Side-chain changes in a minibinder against a SUKH superfamily protein

The target was a protein of the SUKH superfamily, possibly a single domain of it, with this sequence: MDVTRGGRSWRIGTADDVGWIVGQTTSGISITTAIPPVYDAYATFFPPDGVGYQAHERAVVDVLVRHTPDQPWWLGYLDTGAHDIVFPLAPKVALYWDWPYVLVEAGPEQALGWRTGHMRGDGPLPDLFFPADRSWLVSALWDDTWTDIGGSAALIAALRHNPLVNARPVGPDEDALPPGLTRE

The starting binder was a miniprotein of 69 residues: MRVFIQIKITQYDAETGEQLRLFPDSLFAKVDSDEHLKEVVLKRLKELEDEYASEDVTVSFKVLVTNLN

Computed backbone of the complex, before any changes:
Amino acid sequence: MDVTRGGRSWRIGTADDVGWIVGQTTSGISITTAIPPVYDAYATFFPPDGVGYQAHERAVVDVLVRHTPDQPWWLGYLDTGAHDIVFPLAPKVALYWDWPYVLVEAGPEQALGWRTGHMRGDGPLPDLFFPADRSWLVSALWDDTWTDIGGSAALIAALRHNPLVNARPVGPDEDALPPGLTRE
Amino acid sequence: MRVFIQIKITQYDAETGEQLRLFPDSLFAKVDSDEHLKEVVLKRLKELEDEYASEDVTVSFKVLVTNLN
């Protein structure tokens, strides 16, 4: 199924496009709750103190683009029924705990530009996204304030060293909480 | 014990039964017993009901509890 926006046609994804995620994650707050255990490295992050969501999200996308050959990206938007859902009438795919996502094949420009922001003031980035070759996966499974990623060691190192991202590398047995958020 | 509580909230039109909104809530808790866990969960559900239900909107919940220990 295709949808039209901005004079262009965009492909809506199906369950086949996320079959590599479905059933490959666990319950809990470990990195494998959001990200299948198929990557070399993992991290969690949220905007550092004093960094606005626009600067943070632009920095995230800039790092991802530099580590990704030119290709389409799958963008996933959790369908809450809110008026700001991208393509709210599109068929949904079920992920994780049967959460309904709109999945659309597009690119990094659309990831930054399509959604105007969440009710909580979070930035425009999709709730889940990955490139066509699946070389990384970004997912904000629980809350728009923190995000998980799996990818190459080089990608995770770049996110760690970018001061606008504040990524914390995590192992598969660690809590995937963002830097500075420890539950006691 | 430490737990992670995930809640799926669904809002419905009270007259038609049509689904209006679907969204998550979650929290961490340290609990001493099953009874304490139940109290924590029920308290949160009551808060969510107070916030999201009205004369025109009913709510339902699904709850998943994960033991973190």

The site on the target was made mostly of loops and was rich in tryptophan. The binder's Q6, K8, K62 and L64 gathered around target W97, while K8, L22 and P24 lay against target W99. Binder F4 met target I29 and W142, and binder F28 met target I29, L177 and R183.

All structures and binding changes described here came from computation, and none was measured. Each design was compared with the reference, meaning the best design up to that point, which was initially the starting binder.

The bottom line on K8->R was much poorer predicted binding. In the reference, this lysine on the binder's first strand rested against target W97 and W99 and donated a hydrogen bond to the W97 backbone. With arginine, no reliable bound arrangement emerged. Arginine keeps the charge but ends in a broader, flat group, which may have been hard to accommodate among these particular neighbours.

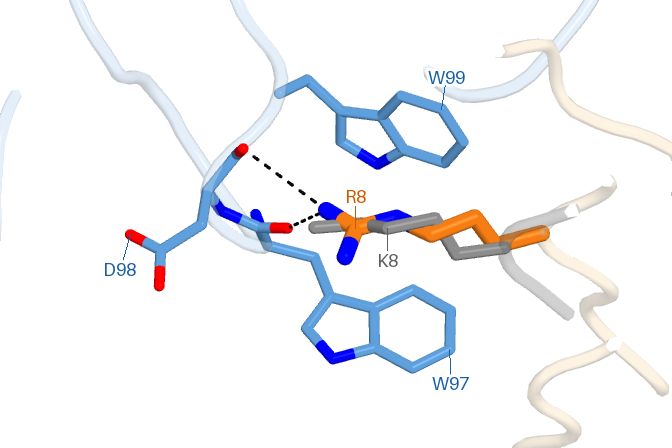
Binder K8->R beside target W97, D98 and W99, with the old side chain in gray, the new one in orange and target residues in blue. Dashes in these pictures mark polar contacts in a single prediction; the text follows the consensus of the predictions, so the two can differ.

K8->H in the binder was expected to lower affinity sharply. The complex could not be modelled with confidence, so there were no new contacts to read. Histidine is shorter than lysine and usually uncharged, and it plausibly could not both lie along the two tryptophans and reach the target backbone.

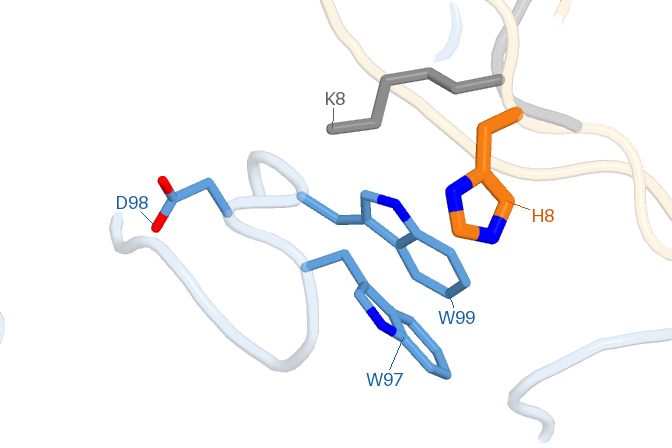
Binder K8->H with target W97, D98 and W99.

In a word, the prediction for K8->Q/L20->F/L64->Y was worse, and by a wide margin. The design removed the charge at position 8, put a ring where L20 had grazed target T80 and G81, and enlarged L64, which had rested on target W97. Its placement on the target was uncertain, and the loss could not be assigned to any one of the three changes.

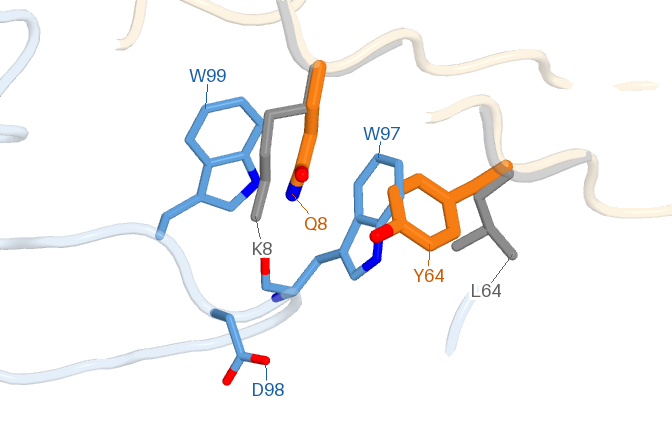
Binder K8->Q/L64->Y laid onto the earlier design's pose, near target W97, D98 and W99.

The outcome of P24->L for engagement of the target was a large predicted loss. The proline, on the binder's second strand, had sat against target W99, and the leucine design had no dependable binding geometry. Proline offers a compact ring that stacks well on tryptophan and also restricts the backbone, so either property may have been missed.

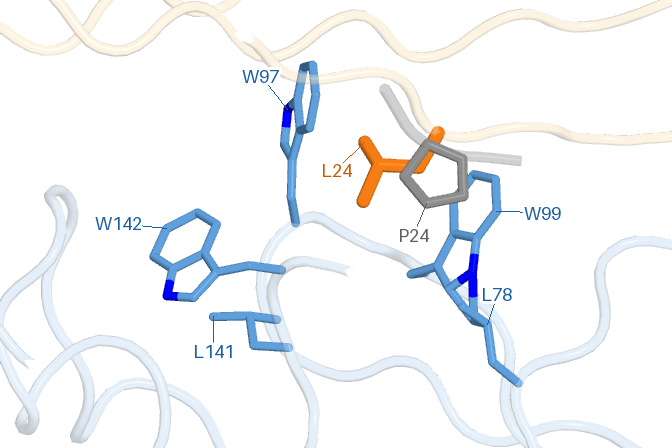
Binder P24->L among target L78, W97, W99, L141 and W142.

With F23->I, the target was predicted to be held more weakly. The phenylalanine, also on the second strand, had only brushed target W99, yet its replacement left the docking in doubt. So slight a contact did not explain the result, although the ring may have helped to support the binder's own structure.

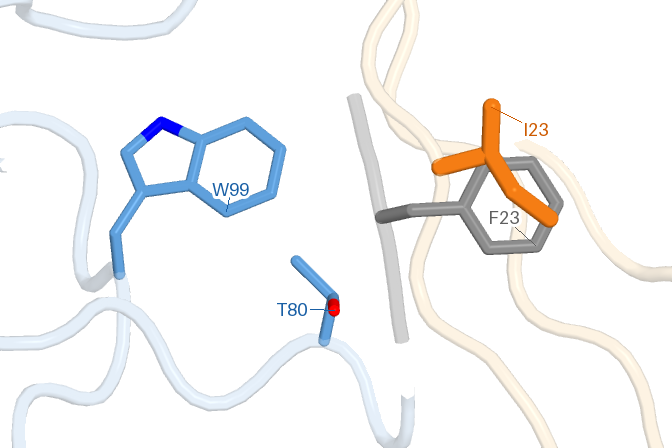
Binder F23->I with target T80 and W99.

For L20->Q, the computed verdict was far poorer binding. The second-strand leucine had made only glancing contact with target T80 and G81, and the polar glutamine, of similar size, gave no convincing complex. Again the direct contacts were too light to account for the loss.

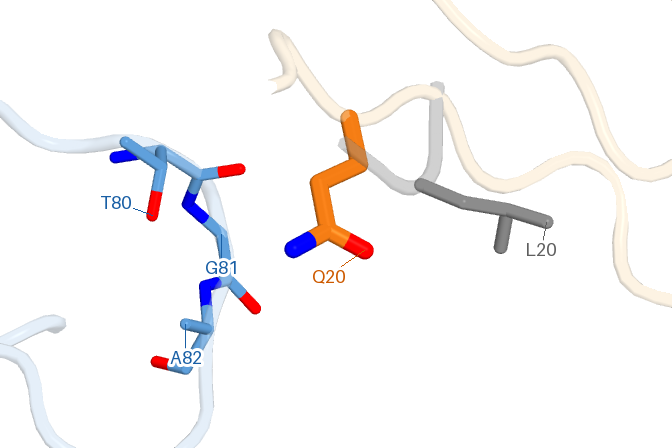
Binder L20->Q laid onto the earlier design's pose, beside target T80, G81 and A82.

T66->F was expected to reduce affinity greatly. This threonine on the binder's third strand had lain against target G28, and no trustworthy placement was found with phenylalanine. A glycine lets a partner come close to the target backbone, which may have left too little room for a large ring. The starting binder remained the reference.

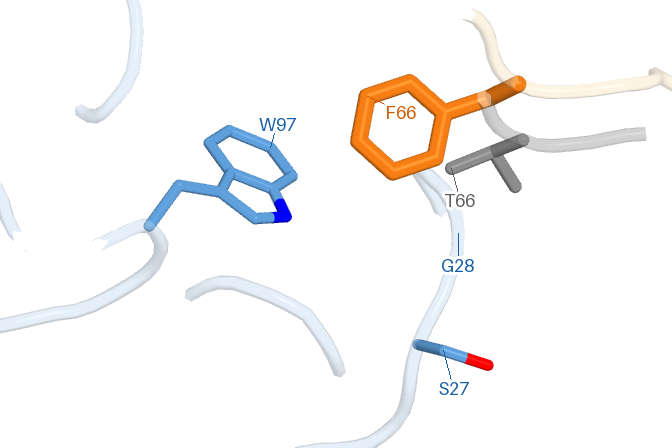
Binder T66->F near target S27, G28 and W97.

Put briefly, F28->V was predicted to be better. The second-strand phenylalanine had pressed against target I29, L177 and R183, whereas the valine formed backbone-to-backbone hydrogen bonds with target L181 and R183. Elsewhere, binder F4 gained contact with L177 and binder L27 with R183, while T66 lost its contact with G28. The likely reading was that a small, strand-favoring side chain let the two backbones come close enough to pair. This design became the reference.

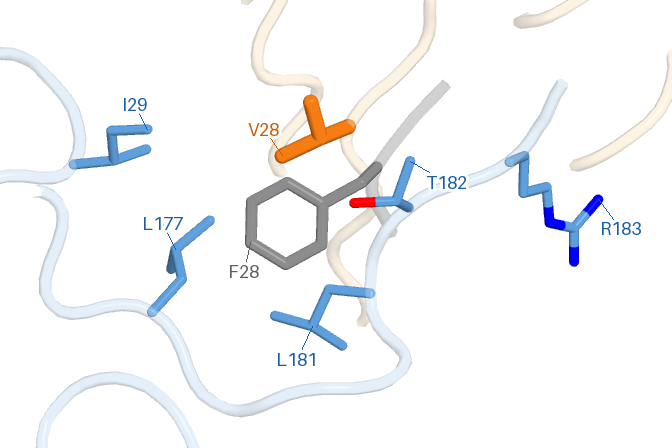
Binder F28->V with target I29, L177, L181, T182 and R183.

The effect of S26->H on engagement was a predicted improvement. The serine, two places earlier on the same strand, had scarcely reached target L181. Histidine lay against both L181 and W142 and made a hydrogen bond to the W142 backbone. A ring with polar nitrogens seemed well suited to a spot that offered both nonpolar surface and a backbone partner. H26 joined V28 in the reference.

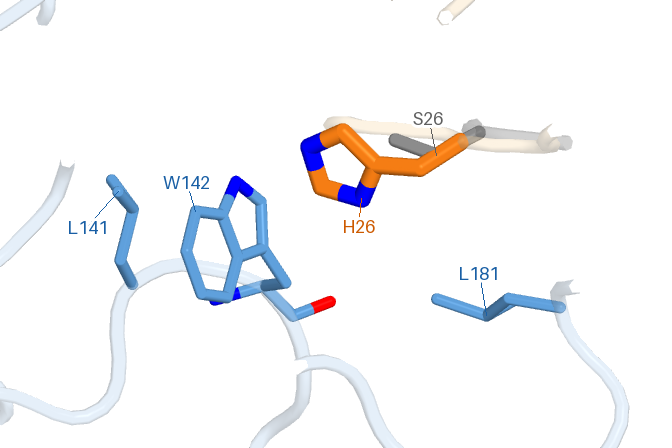
Binder S26->H with target L141, W142 and L181.

With K8->R/L27->F/K62->E, the target was expected to be held more tightly. R8 kept the lysine's hydrogen bond to the target W97 backbone and its contacts with W97 and W99, and E62 rested on W97 as K62 had. The visible difference was at position 27, where leucine had only skimmed target L181 in this reference and phenylalanine now lay against R183, a reasonable partner for an aromatic ring.

No single change could be credited. Arginine at position 8 had fared badly on its own in the starting binder, so its effect evidently depended on context. The acidic E62 may have complemented it, or V28 and H26 may have steadied the complex enough to tolerate it. All three changes were carried into the reference.

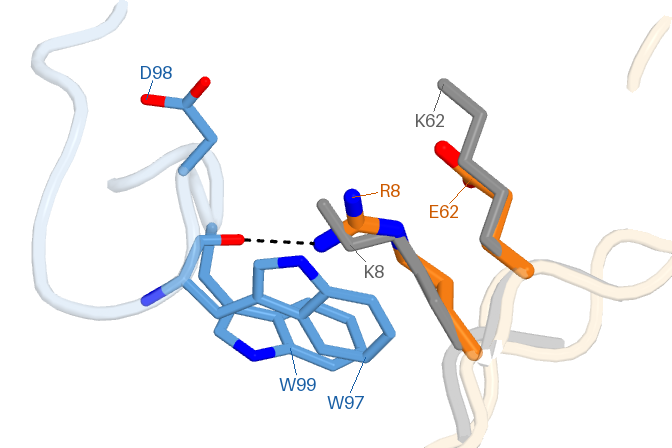
Binder K8->R/K62->E around target W97, D98 and W99.

S54->D left predicted binding essentially unaffected. The position lay in a binder loop, and neither serine nor aspartate made lasting contact with the target, so the added charge presumably had little to act on. The change was not kept.

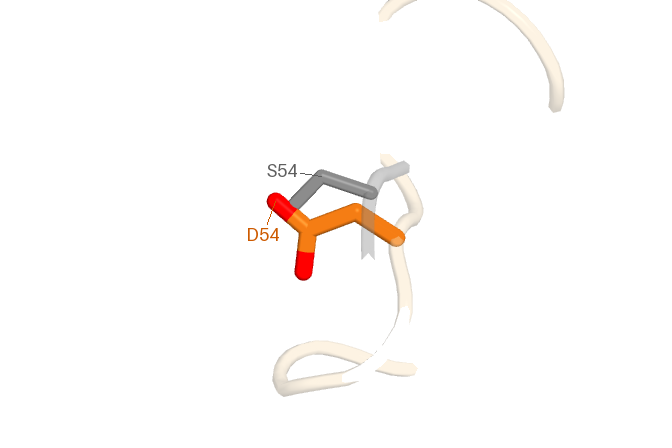
Binder S54->D, with no target residue close enough to be drawn.

L20->F, now made alone, was expected to lower affinity severely. The leucine's light touch on target T80 and G81 gave way to a complex that could not be placed reliably. A polar side chain and a larger nonpolar one had now both fared badly here, suggesting that leucine's particular shape and character mattered in a way the contacts did not reveal.

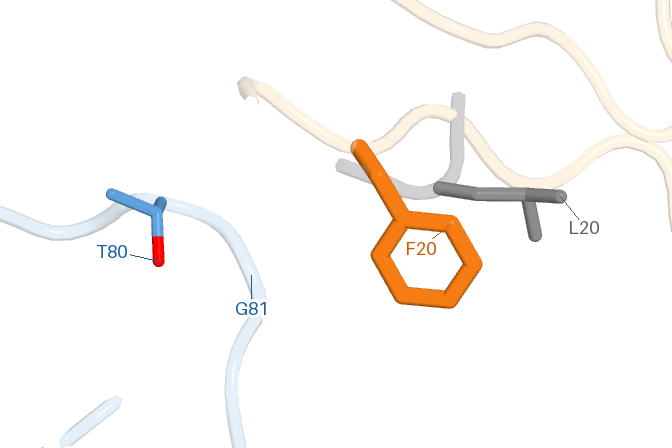
Binder L20->F laid onto the earlier design's pose, beside target T80 and G81.

The word for F23->Y was neutral, as far as the prediction went. Tyrosine brushed target W99 just as phenylalanine had. Taken with the loss for isoleucine in the starting binder, this suggested that the aromatic ring was useful and the extra hydroxyl immaterial. The reference kept F23.

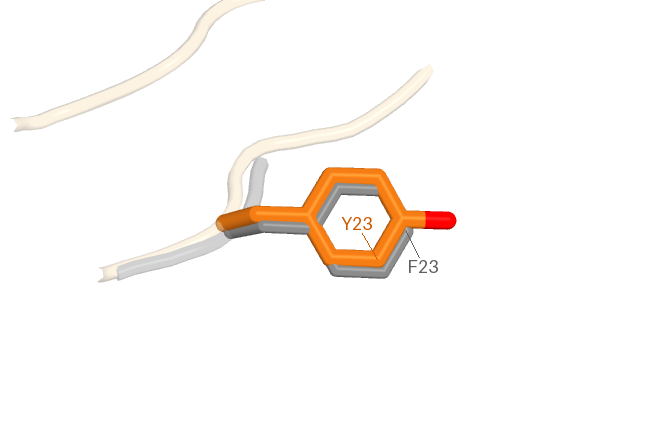
Binder F23->Y, with no target residue near enough to be shown.

For V28->Y, the computed outcome was a large loss of engagement. Tyrosine kept the contact with target I29, reached L177 and formed a hydrogen bond to D175, but the valine's backbone bonds to L181 and R183 disappeared. Binder L68 also lost contact with target G28. As with the original phenylalanine, a bulky ring appeared to hold the backbones apart, and the new side-chain contacts did not compensate. V28 was retained.

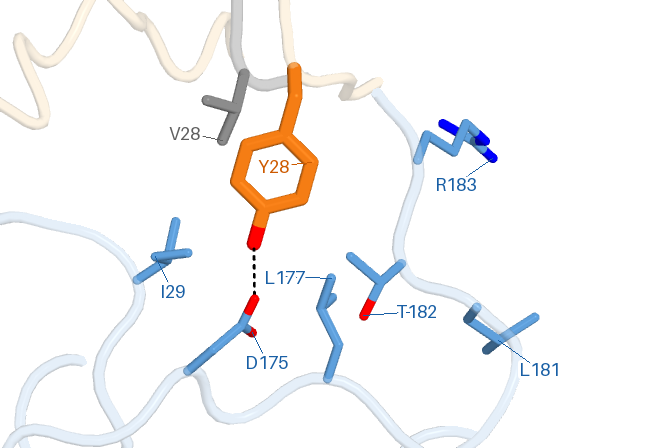
Binder V28->Y with target I29, D175, L177, L181, T182 and R183.

Had F23->Y/H26->K/V28->F been adopted, the target would have been held far more weakly, according to the prediction. Y23 still only grazed target W99. K26 touched W142 but lacked the histidine's hydrogen bond and its contact with L181, and F28 returned to I29, L177 and R183 at the cost of the backbone pairing. Binder R21 gained a hydrogen bond to the target G81 backbone, while L68 lost contact with G28. Since F23->Y alone had been neutral, the loss probably arose at position 26, position 28 or both, and the reference stood.

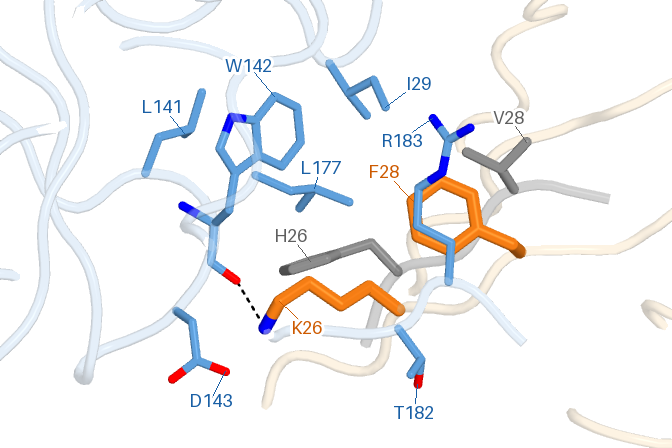
Binder H26->K/V28->F with target I29, L141, W142, D143, L177, T182 and R183.

The best design overall carried K8->R/S26->H/L27->F/F28->V/K62->E. It was predicted to bind far better than the starting binder, and its interface was modelled with confidence. Its sequence was: MRVFIQIRITQYDAETGEQLRLFPDHFVAKVDSDEHLKEVVLKRLKELEDEYASEDVTVSFEVLVTNLN

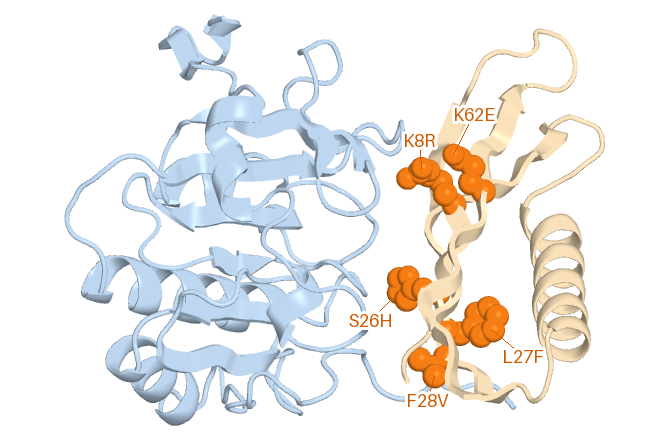
The whole final complex, with the target in pale blue, the binder in pale orange and the side chains that differ from the start as orange spheres.

For this target, the predictions favored a binder whose second strand carried much of the interface, hydrogen bonding backbone to backbone with target T80 through L22 and with L181 and R183 through position 28. That position called for a small side chain such as valine, and position 26 for a histidine able to cover target W142 and L181 while bonding to the backbone. At the tryptophan pair, the predictions favored proline at binder position 24 and a long, basic side chain at position 8, with arginine supported only in the design that also had F27 and E62. Binder F4, Q6, R21, L64 and L68 supplied further contacts. Target R183 met binder F27 and formed a salt bridge with E47, although the like charge of binder R44 lay close by.

The predictions argued against aromatic bulk at binder positions 28 and 66, histidine at position 8, and leucine in place of P24. They also favored keeping leucine at position 20 and an aromatic ring at position 23, even though both made only slight contact with the target.